Engineer: What surface of the target does the binder cover?

Analyst: The target is a RidA family protein from Burkholderiaceae. The binder, an antibody Fv, covers a short helix and loop near the N-terminus, plus a later helical stretch and the loop after it. All structures and binding effects here come from computation, not measurement.

Engineer: These are the sequences, numbered sequentially along each chain.

Target: MSASSNLLTRLHATPEAARIPGVPDGVIVEKGRQVYLSGHVPIDDAGQILPPDFRAQVIQVFENLKRTMQHAGIEAHHLIRIAIYVCDLKPEHLPVIRDARSLIIDPANPPASTLIGVEALFNPDVRFEVDLIAVIPDAQ

Starting design: VH: EVQLVESGGGLVQPGGSLRLSCAASGFTLSLFEMHWVRQAPGKGLEWVGWISLLYGLIDYADSVKGRFTISADTSKNTAYLQMNSLRAEDTAVYYCARDDDGTFYWGQGTLVTVSS VL: DIQMTQSPSSLSASVGDRVTITCRASQDVLKRFAWYQQKPGKAPKLLIYSASSLQSGVPSRFSGSGSGTDFTLTISSLQPEDFATYYCQQDVGTTTTFGQGTKVEIK

Predicted complex (target, then binder):
């Protein structure tokens, strides 16, 4: 089993005609070790918060997540849940987020997902934050 | 089963108007991004525009902006392309496509010929 | 607009040949990138999505690689049914653009 597909089961209780594409109703963890990632923010490799250019911040957050995932041995199909927090959420933000999710999400094995607008994040220059929950195989 | 059926193509004079329909079955159109793509005879694929009812967004290629309008009627599960001020260079097969996170499912196309 | 530069515009090859088609985007398209095959009189058919993922029902001789700006479609052993025109596509943001196409012909 090359994809570790037996760690997770996607729930699809919503009738097919009403399903939002790429969003399962839930994810059941069958086995493995659970990994809870902190919220990632648009801080670059030099430790600087990026200027509030939304697209640049979104890409930086997903690149930071990808680095954390690589360190922890998390692959795209291991994702259980993604939570996305956007200051002053507007429709034009949605395609930007959709595009950048492709850096970490396997469209055949999507996580459960929440995307919400918030008043503020911990720093006024931070416009975008993401956390993840994932599973990895048992260590043997 | 997923199907997209384009209709409404035909011969029209320059400066005329035409409305194309894209009837969807086997899925709920308002939950997907829907695109129009055209292909002039012997030429490549050219994106025309898209609508996302889920996001509340519409956009158009520069070549058609201001002349073409994309809309949808959710009660009929149908998308539309209203084409105004048609020009000879708008002659093409017009496809509608369902976009499921970057994977297009295409209709069979409908031919629009703009000729005097 | 993001320009997609596809090369070559055409090529001639024999059955069994390895064929490589490249596509360059004018700016970073991440993995929002696909390859399509089109035969005369037919709608395009999806081969590769997300730069490297093989669509269900597509033969394993097709493969895609790359990310960001430089992408490659490879046919490892060309078959008679593979003579067609191939298009790359990006769909970043609210727009979509296609490459100009590569016509693969029998030598």
């Amino acid at each position: 089993m090359s994809a570790s597909s037996n760690l997770l089961t996607r729930l699809h209780a919503t009738p097919e005609a009403a399903r939002i594409p790429g969003v399962p109703d839930g994810v059941i963890v069958e086995k493995g070790r659970q990994v809870y990632l902190s919220g990632h923010v648009p801080i670059d490799d030099a430790g600087q918060i990026l200027p509030p250019d939304f697209r640049a911040q979104v890409i930086q957050v997903f690149e930071n997540l990808k680095r954390t995932m690589q360190h922890a041995g998390i692959e795209a199909h291991h994702l259980i849940r993604i939570a996305i927090y956007v200051c002053d959420l507007k429709p034009e933000h949605l395609p930007v987020i959709r595009d950048a999710r492709s850096l970490i999400i396997d469209p055949a094995n999507p996580p459960a997902s929440t995307l919400i607008g918030v008043e503020a994040l911990f720093n006024p220059d931070v416009r975008f934050e993401v956390d993840l929950i994932a599973v990895i195989p048992d260590a043997q | 089963e997923v199907q997209l059926v384009e209709s409404g193509g035909g011969l029209v004079q320059p400066g005329g108007s035409l409305r194309l329909s894209c009837a969807a079955s086997g899925f709920t159109l308002s939950l997907f991004e829907m695109h129009w793509v055209r292909q002039a005879p012997g030429k490549g694929l050219e994106w025309v525009g898209w609508i996302s009812l889920l996001y509340g967004l519409i956009d158009y290629a520069d070549s058609v902006k201001g002349r073409f309008t994309i809309s949808a009627d959710t009660s009929k599960n149908t998308a539309y392309l209203q084409m105004n001020s048609l020009r000879a260079e708008d002659t093409a097969v017009y496809y509608c496509a369902r976009d499921d996170d970057g994977t297009f499912y295409w209709g069979q196309g409908t031919l629009v010929t703009v000729s005097s | 607009d993001i320009q997609m530069t596809q090369s070559p515009s055409s090529l001639s090859a024999s059955v069994g040949d390895r064929v490589t088609i490249t596509c360059r985007a004018s700016q970073d398209v991440l993995k929002r990138f696909a390859w399509y095959q089109q035969k005369p009189g037919k709608a395009p058919k999806l081969l590769i999505y997300s730069a490297s993922s093989l669509q269900s029902g597509v033969p394993s001789r097709f493969s895609g690689s790359g990310s960001g700006t430089d992408f490659t479609l490879t046919i490892s052993s060309l078959q008679p049914e593979d003579f067609a025109t191939y298009y790359c596509q990006q769909d970043v943001g609210t727009t979509t653009t296609f490459g100009q196409g590569t016509k693969v012909e029998i030598k």

How do they meet?

Analyst: VH CDR-H1 lies against target A17, A18 and P21, and CDR-H2 covers target P91, L94 and P95. VH E33 forms a salt bridge with target R98, and VL R32 with target D99.

Engineer: What happens with VH F32N/L57V plus VL T94V?

Analyst: Predicted binding is sharply reduced. Originally, VH F32 rests on target P21, VH L57 on target P91 and P95, and VL T94 on target P95. The variant has no reliable pose. Disturbing these proline contacts may be costly, but no single swap can be blamed.

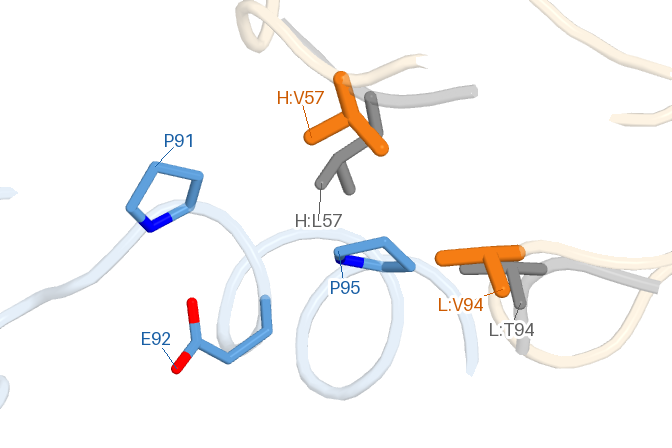
VH L57V and VL T94V near target P91, E92 and P95, with old side chains gray, new ones orange and target residues blue. These views use one predicted model apiece and draw its polar contacts as dashes; the text goes by what most predictions agree on, which may be fewer bonds.

Engineer: And VH Y55W, in CDR-H2?

Analyst: It is predicted to be harmless, with no clear gain. Tryptophan covers target L94 and P95 as tyrosine does, and also reaches R98. Either large ring seems to suit this nonpolar patch. The starting design remains the incumbent, our best so far.

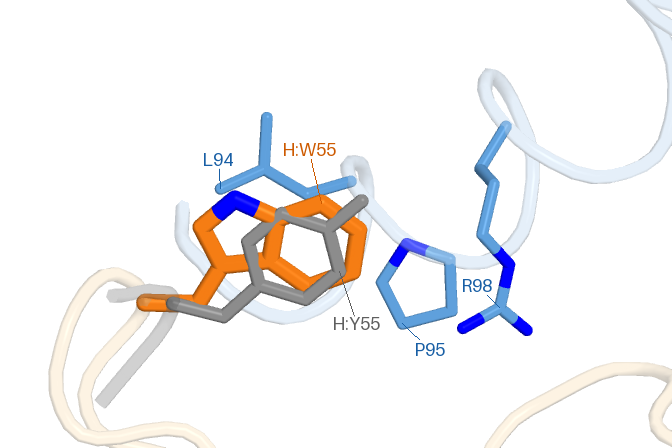
VH Y55W beside target L94, P95 and R98.

Engineer: What about VH Y55S?

Analyst: That variant is predicted to bind worse. Serine only grazes target P91 and L94, so the ring's lost coverage probably outweighs a backbone hydrogen bond gained between VH T28 and target A17.

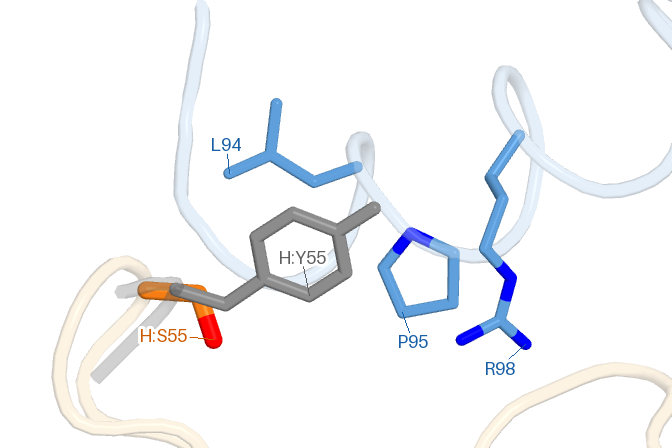
VH Y55S with target L94, P95 and R98.

Engineer: How does VL D91N, in CDR-L3, fare?

Analyst: Predicted binding is improved, making this the incumbent. The aspartate has a backbone hydrogen bond to target R98, whereas asparagine just brushes R98 and D99. Those contacts don't explain the gain, though removing a negative charge near target D99 might help.

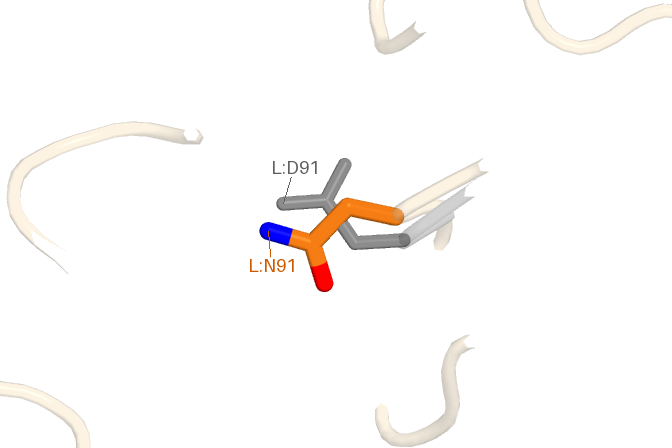
VL D91N, with no target residue close enough to draw.

Engineer: What does VH E33D/L57Y/D100E do?

Analyst: It is predicted to be very harmful. In the incumbent, VH E33 pairs with target R98, VH L57 lies over target P91 and P95, and VH D100 skims target P21. No dependable pose emerges afterward. A shorter acid might miss R98, or tyrosine might crowd the prolines, but these effects can't be separated.

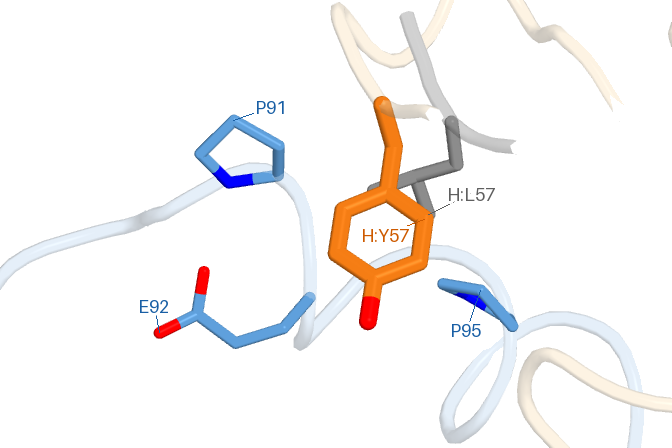
VH L57Y near target P91, E92 and P95.

Engineer: And VH L31F/L54V with VL L30K?

Analyst: This variant is predicted to bind far worse. The original leucines all meet nonpolar groups: VH L31 touches target A18, VH L54 lightly touches target I20, and VL L30 lies against target L103 as well as D99. With all of them changed, the pose is too uncertain to locate the damage.

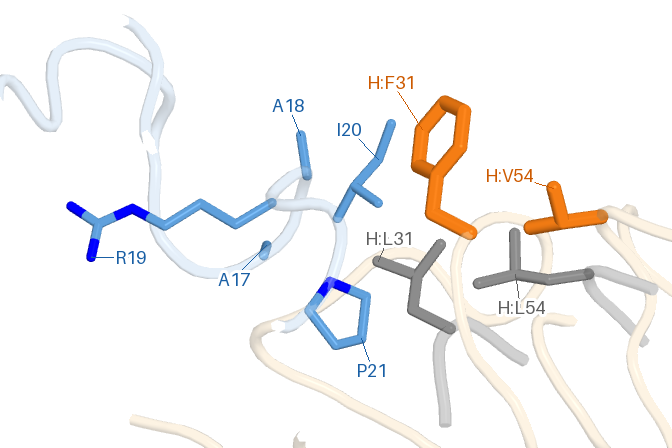
VH L31F/L54V beside target A17 through P21.

Engineer: How about VH L29S/Y55W/T103I?

Analyst: The combination is predicted to bind better and becomes the incumbent. Neither VH L29 nor VH T103 has a lasting target contact. Now the serine hydrogen-bonds to the backbone of target R19, the isoleucine rests on target P107, and the tryptophan again adds target R98.

Elsewhere, VH L54 meets target I20, VH D101 meets target P107 and VL L30 meets target A100, while VH T28, L31 and E33 each give up some contact. Y55W alone made little difference earlier, which suggests the other swaps matter, though credit remains shared.

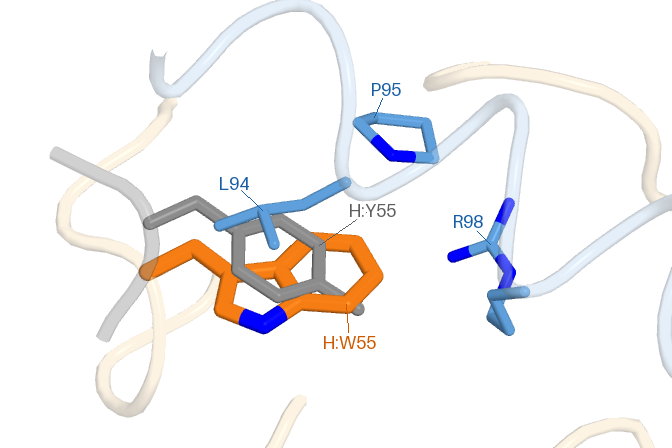
VH Y55W against target L94, P95 and R98.

Engineer: What follows from VH I103V, in CDR-H3?

Analyst: Predicted binding is reduced. Valine loses isoleucine's hold on target P107. VH D101 also leaves that proline, and VL L30 leaves target A100. Valine is about the size of the original threonine, so isoleucine's extra reach probably matters.

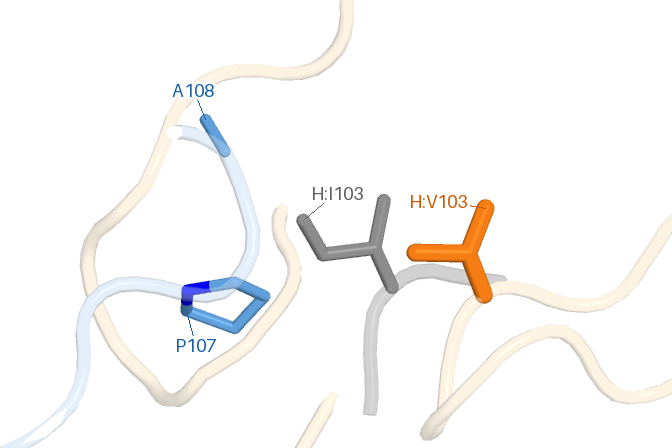
VH I103V near target P107 and A108.

Engineer: And VH I103K together with VL A51I/V92S?

Analyst: These swaps are predicted to be harmful as a group. Lysine doesn't keep the contact with target P107, VL position 51 has no steady contact either way, and VL S92 hydrogen-bonds to target D99 where valine leaned against it. The pose moves, with VH L54 sliding from target I20 to P21 and VL K31 losing its backbone bond to target S102. The incumbent stays.

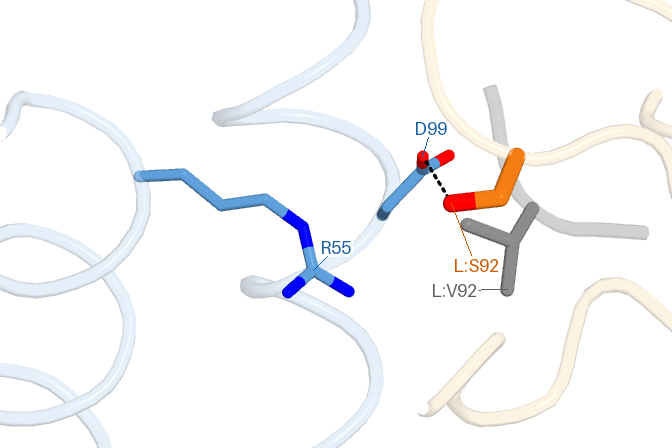
VL V92S with target R55 and D99.

Engineer: What is the effect of VL T94A, in CDR-L3?

Analyst: Predicted binding is greatly reduced. Threonine sits against target P95, whereas alanine merely skims target R98. The branched side chain probably fills space beside the proline that a methyl group cannot.

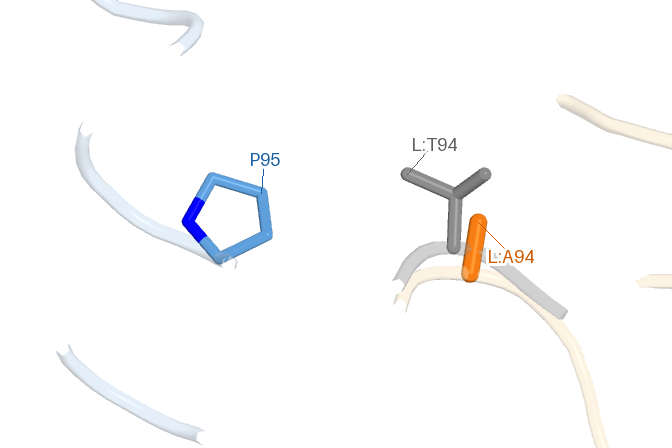
VL T94A beside target P95.

Engineer: And VH T28R, in CDR-H1?

Analyst: It is predicted to be helpful and is carried forward. By now the threonine touches target E16 and shares a backbone hydrogen bond with A17, yet arginine hardly contacts either. Instead, VH E33 gains target P21, and VH I103 and VL Y49 gain target A108, while VL L30 loses target A100. The benefit may come from this resettling or from loose attraction to target E16, but no salt bridge appears.

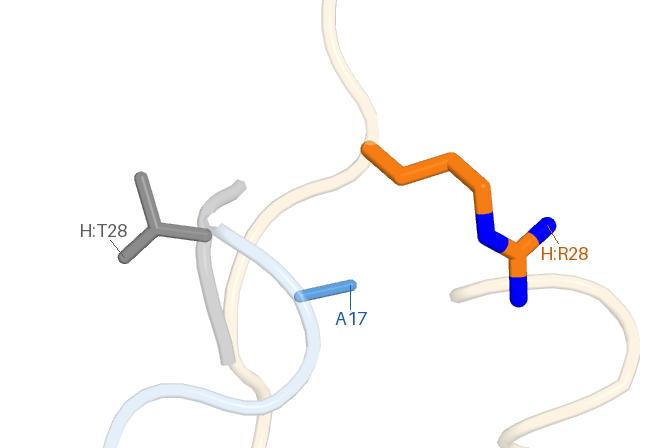
VH T28R near target A17, with the old binder laid onto the new pose.

Engineer: What about its neighbor, VH S29Y?

Analyst: The variant is predicted to bind worse. Serine now only brushes target E16 and A17, while tyrosine lies against R19 and P21. However, VH S30 loses its hydrogen bond to the target R19 backbone, and VH F32 loses target A18 and R19. The bulky ring seems to displace more useful contacts.

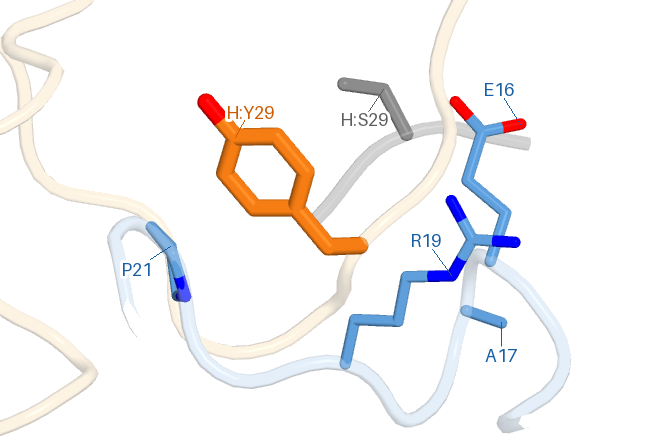
VH S29Y among target E16, A17, R19 and P21.

Engineer: How does VH W55H turn out?

Analyst: Predicted binding is strongly reduced. Of tryptophan's partners, target L94, P95 and R98, histidine keeps only L94. The same VH S30 and F32 contacts vanish too. A smaller, more polar ring apparently cannot cover this patch.

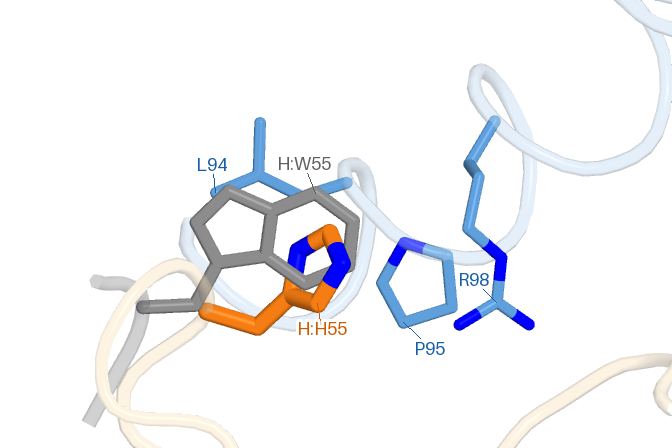
VH W55H beside target L94, P95 and R98.

Engineer: And VH D101S with VL D28E/Y49D?

Analyst: That set is predicted to bind much worse. Beforehand, VH D101 touches target P107 and VL D28 grazes target R55. VL Y49, a framework residue, hydrogen-bonds to target D106 and covers P107 and A108. No trustworthy pose remains. Replacing that ring with an acid near target D106 is a plausible cause, but it isn't isolated.

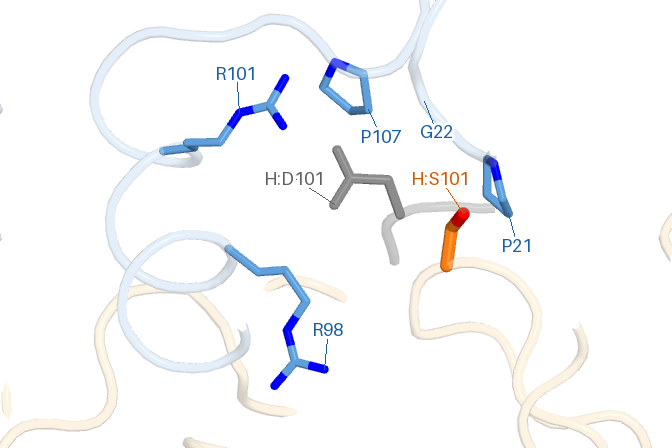
VH D101S with target P21, G22, R98, R101 and P107.

Engineer: Which design is best overall?

Analyst: The incumbent carrying VH T28R/L29S/Y55W/T103I and VL D91N. It is predicted to bind far better than the start, with a confidently modelled interface.

Final design: VH: EVQLVESGGGLVQPGGSLRLSCAASGFRSSLFEMHWVRQAPGKGLEWVGWISLLWGLIDYADSVKGRFTISADTSKNTAYLQMNSLRAEDTAVYYCARDDDGIFYWGQGTLVTVSS VL: DIQMTQSPSSLSASVGDRVTITCRASQDVLKRFAWYQQKPGKAPKLLIYSASSLQSGVPSRFSGSGSGTDFTLTISSLQPEDFATYYCQQNVGTTTTFGQGTKVEIK

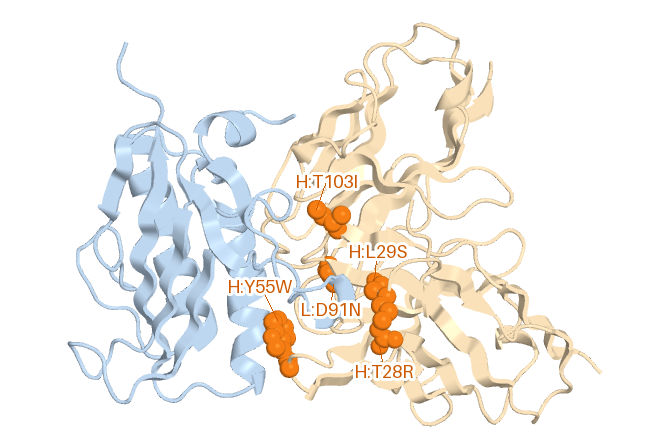
The whole final complex, with target pale blue, binder pale orange and side chains that differ from the start as orange spheres.

Engineer: So what does this target want from a binder?

Analyst: The predictions favor nonpolar cover for its prolines: a large aromatic at VH 55 over target L94 and P95, and isoleucine at VH 103 against target P107 and A108. VH F32 along target A18 to P21, VH L57 on target P95 and VL Y49 by target P107 also carry the interface, though none is changed alone.

Polar anchors include VH S30 and D100 on the target backbone at R19 and G22, VL R32 paired with target D99, and the VL G93 backbone bonding to target R98 and D99. The predictions also favor arginine at VH 28, asparagine at VL 91 and threonine at VL 94, although none has a firm contact in the final model.

They argue against serine or histidine at VH 55, valine at VH 103, alanine at VL 94, and a bulky tyrosine in place of the small serine at VH 29.